A lone tryptophan, set in a helix among lysines and arginines, marks the binding site on this target, a Pooideae protein containing a bifunctional inhibitor/plant lipid transfer protein/seed storage helical domain. The binder is an antibody Fv. All structures and binding effects are computed rather than measured, and may be mistaken.

Target sequence: MGSTTGASLLRALLFASLFAGFAAHLAAGEKDCYDERDSVIRMCKWTIKKGSPYVIPDMPCRLEVRKVDMPCICRVLTAADERIISPEKLVRCSREAGVALPVGSKCGTYTIVAPAPPSAHA

Starting design: VH: QVELVQSGAEVKKPGESLKISCKGSGYTSPYSNVGWVRQAPGKGLEWMGEIDPYSSITEYSPSFQGQVTISADKSISTAYLQWSSLKASDTAMYYCARTNGILDLFDYWGQGTLVTVSS VL: DIALTQPASVSGSPGQSITISCTGTSSNVGDGNDVSWYQQHPGKAPKLMIYEDSERPSGVSNRFSGSKSGNTASLTISGLQAEDEADYYCSSTANNGRTVVFGGGTKLTVL

Backbone model:
Amino acid sequence: MGSTTGASLLRALLFASLFAGFAAHLAAGEKDCYDERDSVIRMCKWTIKKGSPYVIPDMPCRLEVRKVDMPCICRVLTAADERIISPEKLVRCSREAGVALPVGSKCGTYTIVAPAPPSAHA
Amino acid sequence: QVELVQSGAEVKKPGESLKISCKGSGYTSPYSNVGWVRQAPGKGLEWMGEIDPYSSITEYSPSFQGQVTISADKSISTAYLQWSSLKASDTAMYYCARTNGILDLFDYWGQGTLVTVSS
Amino acid sequence: DIALTQPASVSGSPGQSITISCTGTSSNVGDGNDVSWYQQHPGKAPKLMIYEDSERPSGVSNRFSGSKSGNTASLTISGLQAEDEADYYCSSTANNGRTVVFGGGTKLTVL
């Protein structure tokens, strides 16, 4: 029956939109960026890890950030990832590598804010 | 449940080589580094270094750089601490500990391996 | 790598509160580096008691609390009990977060 096929497709589309987080990154046509996420975490660990001060990204980290899909990585960060890296540092790292992320959007649980202005005061 | 099981106690003579092991299980994170911590008899804890078993990238404490070798075999979830020539001053308890992929947190510890070096 | 400074020993009576200090520098304890605290009973492996300066792992009593001000971190144990008698170590990252340094350790005696 053709109507059953049409109803199944509609339910699949509605189901996908109800799971906006995980389903959105799968349905957006963007490749799964889990390998890219893991690579950025490894290559940039000193810059983005929790538990120590931010360190300016070195060249291997900067090159990796420039060749991956940073918005995708921000969407797929897990709670496990955020126990070991700081999304705030990741956003700062991306900005300093030359890949700005939109102010007001999310990176994991972090809402992206404008960078602090350069220190013009003492 | 995360578990770190270390190889048994060793009694060695100065100049002998030694490789001790730390086998882990129950990890879910691909970023789980293995650290090594020394405790000489009656003394405090000393961080020796750590390894990312996936990449084999290591970091050493300046006090232990060139004194030991840290390595891993990820196919059997095992990290190693190795001396090419033991000294009496290497007599200590050696712990492995898991960092949660990042250096400043040891949330799981092995039971320790006592190494005794005496003539 | 220079150990963080802790008192060699502290003592207290059951029910009292005690505080163990951990003093480093502005480049480790004092500069955005998280401090952790470990308890070690004789013959046992260390146990994580405090991380991220003041957070407790699941299963650690709320009698244990951590704080940090300037270059000094503190572990406070309230309502002392006999089982709290142990060695306590602080730790912090060093060398721009690449290495870890422990304090020299503090022996807590419960009298």
């Amino acid at each position: 029956m053709g109507s059953t096929t049409g109803a199944s497709l509609l339910r699949a589309l509605l189901f996908a939109s109800l799971f906006a987080g995980f389903a959105a990154h799968l349905a957006a046509g963007e490749k799964d960026c889990y390998d890219e996420r893991d690579s950025v975490i490894r290559m940039c660990k000193w810059t983005i890890k929790k538990g120590s001060p931010y360190v300016i990204p070195d060249m291997p980290c900067r090159l990796e950030v420039r060749k991956v899909d940073m918005p995708c990585i921000c969407r797929v960060l897990t709670a496990a990832d955020e126990r070991i890296i700081s999304p705030e540092k990741l956003v700062r790292c991306s900005r300093e590598a030359g890949v700005a992320l939109p102010v007001g959007s999310k990176c994991g649980t972090y809402t992206i804010v404008a960078p602090a202005p350069p220190s013009a005061h003492a | 449940q995360v578990e770190l099981v270390q190889s048994g106690a060793e009694v060695k003579k100065p100049g002998e080589s030694l490789k001790i092991s730390c086998k882990g299980s129950g990890y879910t994170s691909p970023y789980s580094n293995v650290g090594w911590v020394r405790q000489a008899p009656g003394k405090g804890l000393e961080w020796m270094g750590e390894i990312d078993p996936y990449s084999s990238i290591t970091e050493y404490s300046p006090s232990f750089q060139g004194q030991v070798t840290i390595s891993a075999d990820k196919s059997i979830s095992t990290a190693y601490l190795q001396w090419s020539s033991l000294k009496a001053s290497d007599t200590a308890m050696y712990y492995c500990a898991r960092t949660n992929g990042i250096l400043d947190l040891f949330d799981y510890w092995g039971q320790g391996t006592l190494v005794t070096v005496s003539s | 790598d220079i150990a963080l400074t802790q008192p060699a020993s502290v003592s207290g009576s059951p029910g009292q509160s005690i505080t163990i200090s951990c003093t480093g520098t502005s480049s480790n304890v004092g500069d955005g580096n998280d401090v952790s605290w470990y308890q070690q009973h004789p013959g046992k492996a260390p146990k994580l008691m405090i991380y991220e300066d003041s957070e407790r792992p699941s299963g650690v009593s709320n009698r244990f609390s951590g704080s940090k001000s300037g270059n000094t971190a503190s572990l406070t144990i309230s309502g002392l009990q006999a089982e709290d008698e142990a060695d306590y170590y602080c730790s912090s990252t060093a060398n721009n977060g690449r290495t870890v340094v422990f304090g020299g350790g503090t022996k807590l005696t419960v009298l």

Numbering is sequential along each chain. Binder residues are marked VH or VL, and unmarked residues belong to the target. At the start, VH faces the helix bearing Trp46 and a patch around Ile84, while VL meets Trp46 and the loop from Lys49 to Pro53.

## Trial 1: VL G97N

With VL G97N, the binder is expected to bind more tightly than the starting design. The glycine offers only a backbone hydrogen bond to Lys49. The asparagine packs against Trp46 and Lys49 and hydrogen-bonds to Ser52 and the backbones of Trp46 and Pro53, so its amide probably suits the exposed polar groups here. VL Arg98 also gains a salt bridge to Asp58. This variant becomes the current lead.

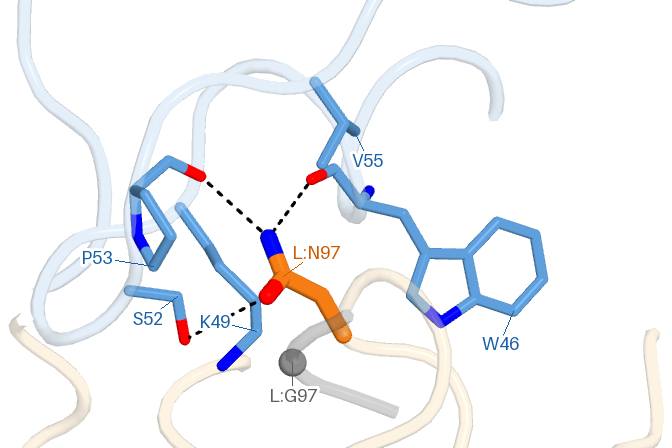
VL G97N beside Trp46, Lys49, Ser52 and Pro53, with the old side chain gray, the new one orange and target residues blue. These views use one predicted model apiece and draw its polar contacts as dashes; the discussion ignores those that don't recur across predictions.

## Trial 2: VH I57F

For VH I57F, the model expects binding to fall sharply. The isoleucine only grazes Met43 and Trp46. A rigid ring may not fit there, but the variant yields no reliable structure to confirm this, and it is dropped.

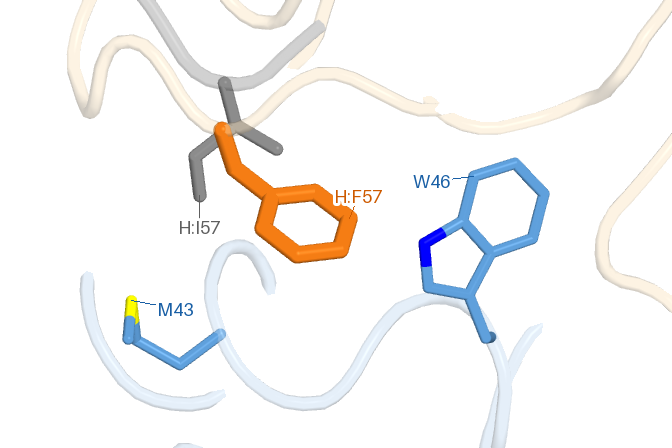
VH I57F beside target Met43 and Trp46.

## Trial 3: VH Y31K and VH I102Y

Carrying VH Y31K and VH I102Y, the binder is predicted to hold the target more loosely. In the current lead, VH Tyr31 hydrogen-bonds to Asp38 and lies against Ile41, Arg42 and Ile84, while VH Ile102 contacts Ile41, Lys45, Lys49 and Ile84. Both mutations could disturb this shared patch, but neither new side chain can be placed with confidence. Neither is kept.

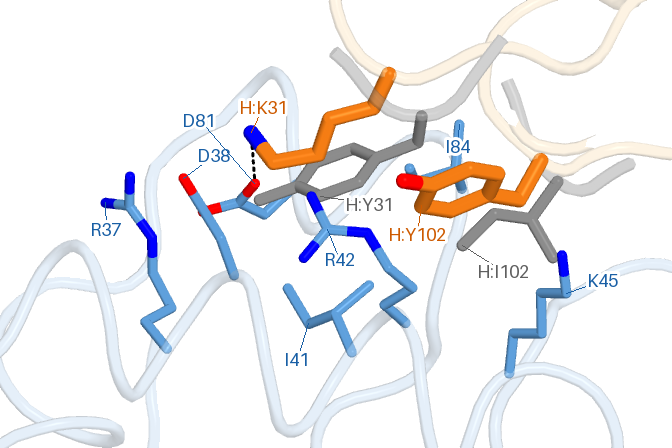
VH Y31K and VH I102Y near target Asp38, Ile41, Arg42, Lys45 and Ile84.

## Trial 4: VL R98L

The computed affinity of the VL R98L variant comes out far behind that of the current lead. The arginine rests against Trp46 and pairs with Asp58. Leucine cannot form that salt bridge, a likely cause of the loss, although its placement is uncertain. The arginine stays.

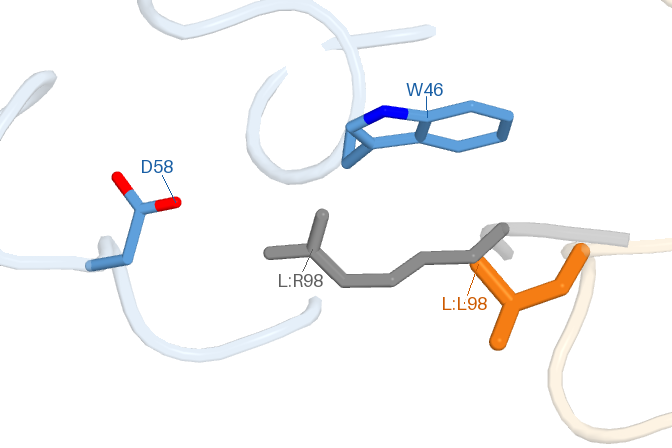
VL R98L with target Trp46 and Asp58.

## Trial 5: VH S55D

VH S55D leaves predicted binding about the same. Serine and aspartate alike only brush Arg42, so the added negative charge finds no salt bridge. Contacts gained elsewhere with Ile85 and Lys49 bring no evident benefit, and the current lead stands.

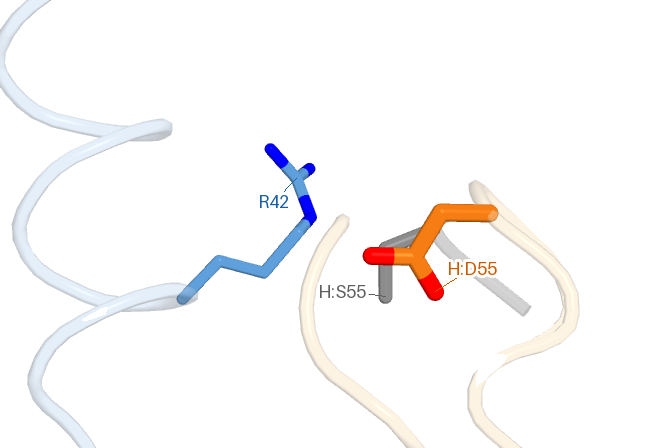
VH S55D near target Arg42.

## Trial 6: VH I102Y

When VH I102Y is applied alone, binding is expected to weaken greatly. The isoleucine sits among Ile41, Ile84, Lys45 and Lys49, a space that may be too tight for tyrosine, though no dependable structure emerges. The contacts do not explain why the loss is milder alongside VH Y31K. The mutation is rejected.

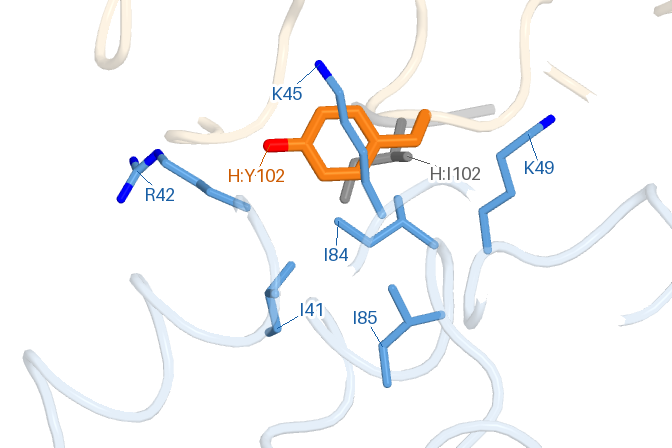
VH I102Y among target Ile41, Lys45, Lys49, Ile84 and Ile85.

## Trial 7: VH N33W

With VH N33W, the binder is expected to bind much more tightly. The asparagine scarcely reaches Lys45, whereas the tryptophan packs against both Lys45 and Trp46. Its broad indole probably fills a gap, covering the lysine's hydrocarbon stem and part of the target's ring. VH Ile102 also picks up Ile85, VL Asp31 meets Pro53, and VL Asn97 adds a backbone hydrogen bond to Lys49. The mutation joins VL G97N in the current lead.

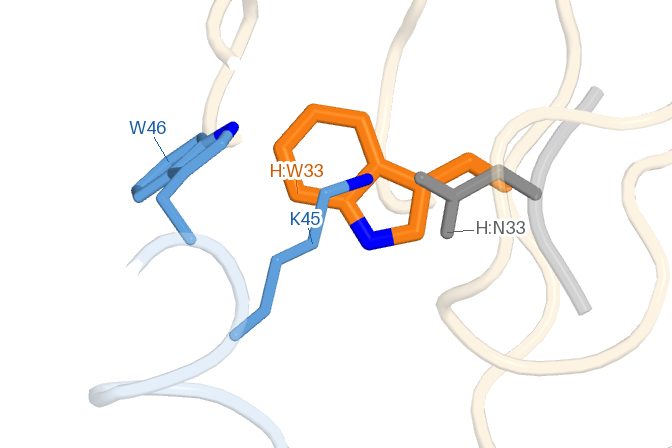
VH N33W beside target Lys45 and Trp46.

## Trial 8: VL N33Y and VL N97G

For VL N33Y with VL N97G, the model expects binding to hold roughly steady. Reverting to glycine removes the amide's hydrogen bonds and leaves only the backbone bond to Lys49. The tyrosine keeps its predecessor's contacts with Ser52 and Pro53, while VL Gly32 gains a backbone hydrogen bond with Ser52 and VL Asn96 reaches Val55. Gains may offset losses, but the two effects are not separated. The current lead is unchanged.

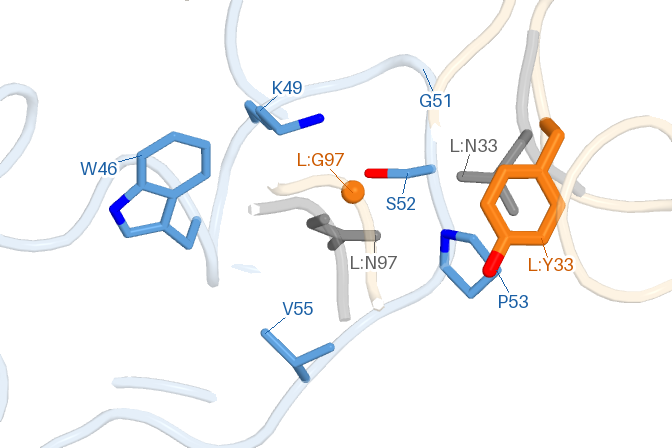
VL N97G and VL N33Y near target Trp46, Lys49, Ser52, Pro53 and Val55.

## Trial 9: VL N33L and VL N97L

Carrying VL N33L and VL N97L, the binder is predicted to bind far more loosely. VL Leu33 still lies against Ser52 and Pro53, but VL Leu97 contacts only Val55, and the salt bridge from VL Arg98 to Asp58 disappears. Unlike glycine, leucine may crowd the polar groups that it cannot bond to, although either mutation could contribute. Both are discarded.

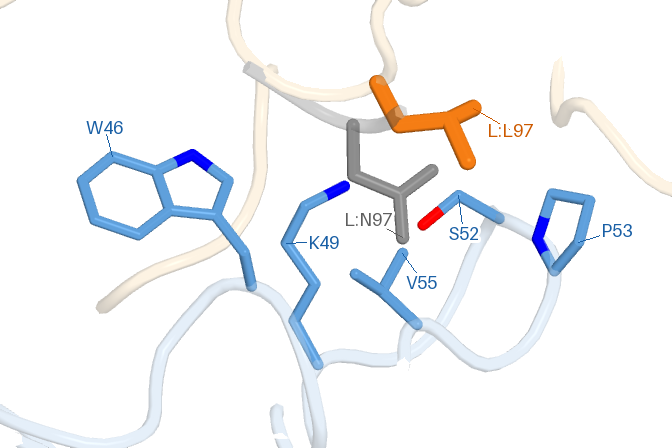
VL N97L near target Trp46, Lys49, Ser52, Pro53 and Val55.

## Trial 10: VH L103V

The modelled affinity of the VH L103V variant comes out behind that of the current lead. The leucine now touches Lys50 and Ile84, whereas valine makes no lasting contact. Being one carbon shorter, it probably lacks the reach, and the leucine is retained.

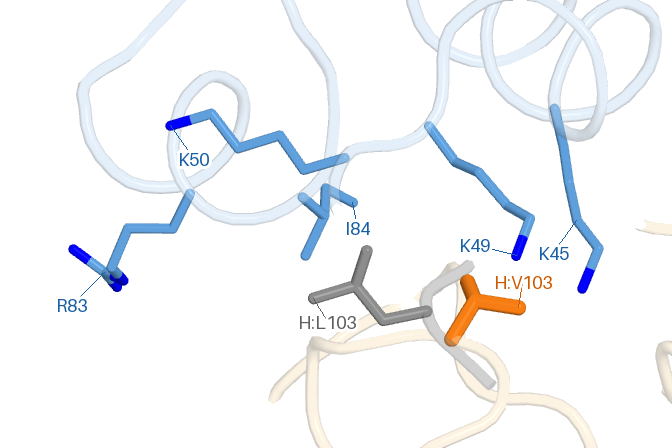
VH L103V near target Lys49, Lys50, Arg83 and Ile84.

## Trial 11: VH D104N and VL D31T

VH D104N with VL D31T leaves the design a much weaker binder in the prediction. VH Asp104 forms salt bridges with Lys45 and Lys49, but the similarly sized, neutral asparagine keeps no stable contact. The threonine only skims Pro53, and VL Asn33 loses Ser52. Lost charge pairing is a plausible cause, though neither mutation is tested alone. The pair is dropped.

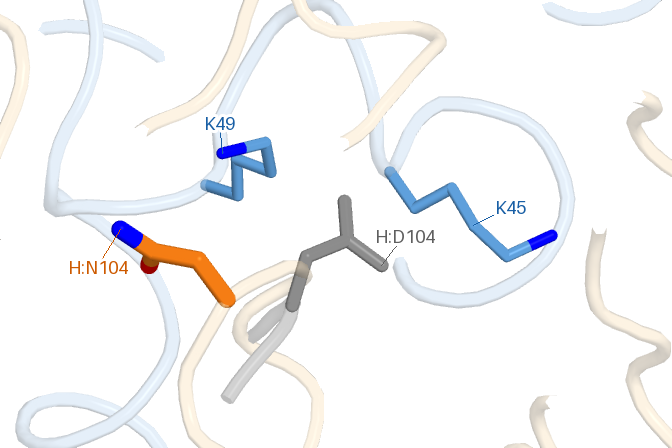
VH D104N with target Lys45 and Lys49.

## Trial 12: VH E59L

When VH E59L is applied, predicted binding weakens greatly. The glutamate makes only marginal contact with Trp46, and the variant cannot be placed reliably, so the contacts do not explain the loss. Negative charge may matter near this basic helix. The glutamate stays.

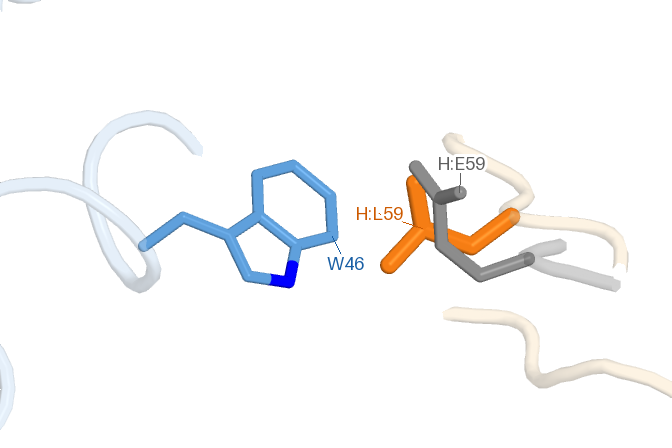
VH E59L beside target Trp46.

## Trial 13: VH W33P

With VH W33P, the binder is expected to bind much less tightly. Proline loses the packing against Lys45 and Trp46 and may also distort the backbone. VH Ile102 leaves Ile41, and a new hydrogen bond from VH Tyr31 to Asp81 evidently does not compensate. Like the original asparagine, proline seems too small, and the tryptophan is kept.

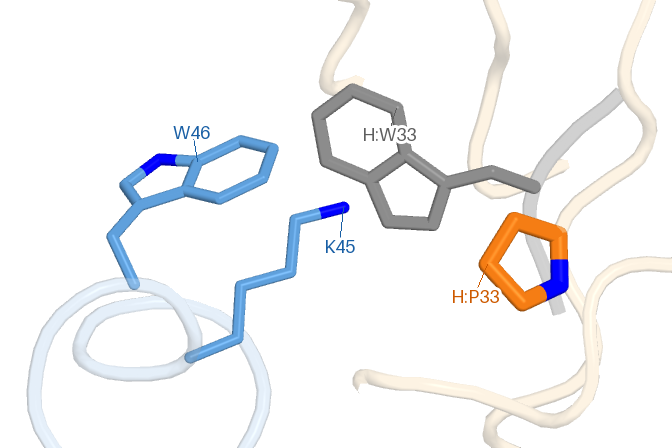
VH W33P beside target Lys45 and Trp46.

## Trial 14: VL G32L and VL D34Q

For VL G32L with VL D34Q, the model expects binding to stay about level. The glycine only brushes the target loop, whereas the leucine forms a backbone hydrogen bond with Ser52. The glutamine preserves the aspartate's backbone bond and packing with Gly51. Nearby, VL Asp31 loses Pro53 and VL Asn33 loses Ser52. Reliance on main-chain bonds may explain the tolerance. Neither mutation is carried forward.

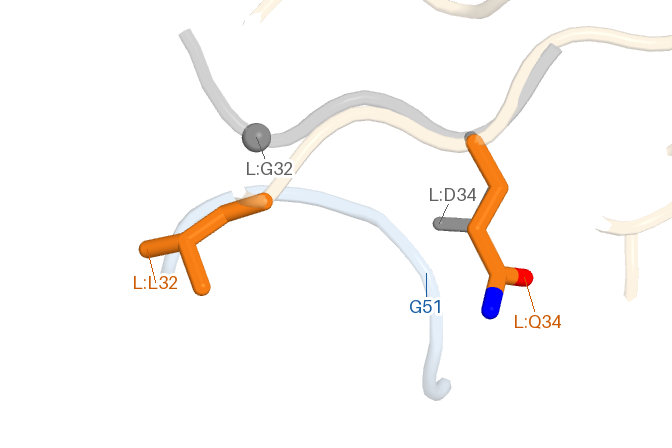
VL G32L and VL D34Q near target Gly51.

## Trial 15: VH L103E

Carrying VH L103E, the binder is predicted to hold the target far more loosely. Glutamate gives up the leucine's packing against Lys50 and Ile84 and hardly reaches Arg83. Together with the valine result, this suggests that the position needs a nonpolar side chain of sufficient length, despite its basic neighbours. The current lead stands.

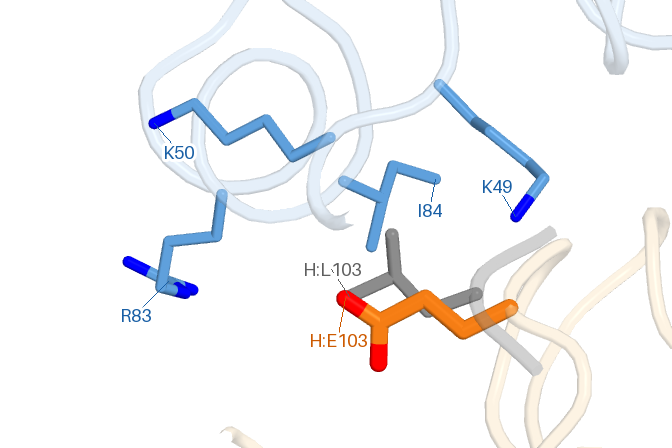
VH L103E near target Lys49, Lys50, Arg83 and Ile84.

## Trial 16: VH S55T and VL N33Y

The computed affinity of the variant with VH S55T and VL N33Y comes out ahead of that of the current lead. Threonine packs against Arg42, where serine has no persistent contact. Tyrosine keeps the contacts with Ser52 and Pro53, and VL Gly32 again bonds to the Ser52 backbone. VH Ile57 gains Met43, while VH Asp104 loses its salt bridge to Lys49. The added methyl group and a ring against proline could each help, but neither is isolated. Both mutations are kept.

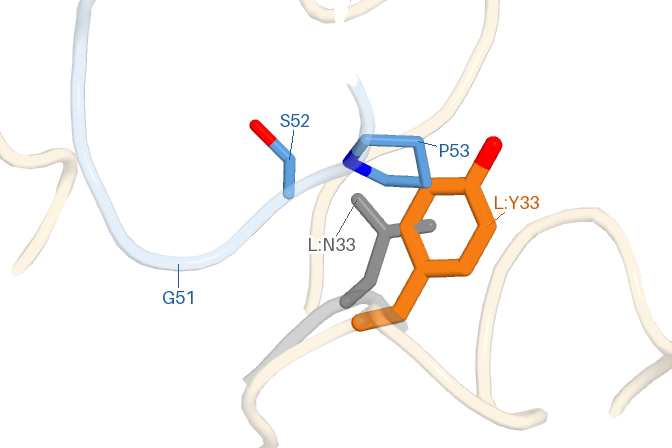
VL N33Y beside target Gly51, Ser52 and Pro53.

## Final design and target preferences

The best design combines VH N33W, VH S55T, VL N33Y and VL G97N. It is predicted to bind far more tightly than the start, with a confidently modelled interface.

Final sequence: VH: QVELVQSGAEVKKPGESLKISCKGSGYTSPYSWVGWVRQAPGKGLEWMGEIDPYTSITEYSPSFQGQVTISADKSISTAYLQWSSLKASDTAMYYCARTNGILDLFDYWGQGTLVTVSS VL: DIALTQPASVSGSPGQSITISCTGTSSNVGDGYDVSWYQQHPGKAPKLMIYEDSERPSGVSNRFSGSKSGNTASLTISGLQAEDEADYYCSSTANNNRTVVFGGGTKLTVL

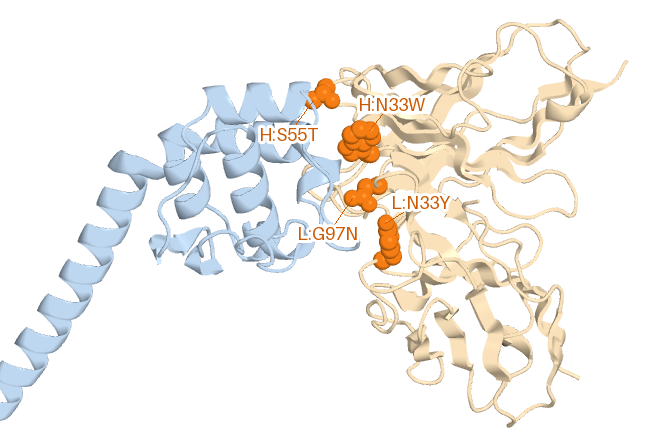
The final complex, with the target pale blue, the binder pale orange and side chains that differ from the start as orange spheres.

The predictions favor a large aromatic residue at VH position 33 against Lys45 and Trp46, with aliphatic VH Ile102 and VH Leu103 covering the Ile84 patch beside VH Tyr31. Complementary charges surround this core: VH Glu50 and VH Asp104 pair with Lys45, VH Asp52 with Arg42, and VL Arg98 with Asp58. Along the target loop, they favor a small hydrogen-bonding amide at VL position 97 and backbone bonds from VL positions 32 and 34, where side-chain identity seems less important. VH Thr55 and VL Tyr33 are favored as a pair.

The predictions argue against aromatic replacements at VH positions 57 and 102, small residues at VH position 33, and a shorter or acidic residue at VH position 103. They also disfavor leucines at VL positions 33 and 97 together, and every tested variant that removes the charge of VH Glu59, VH Asp104 or VL Arg98.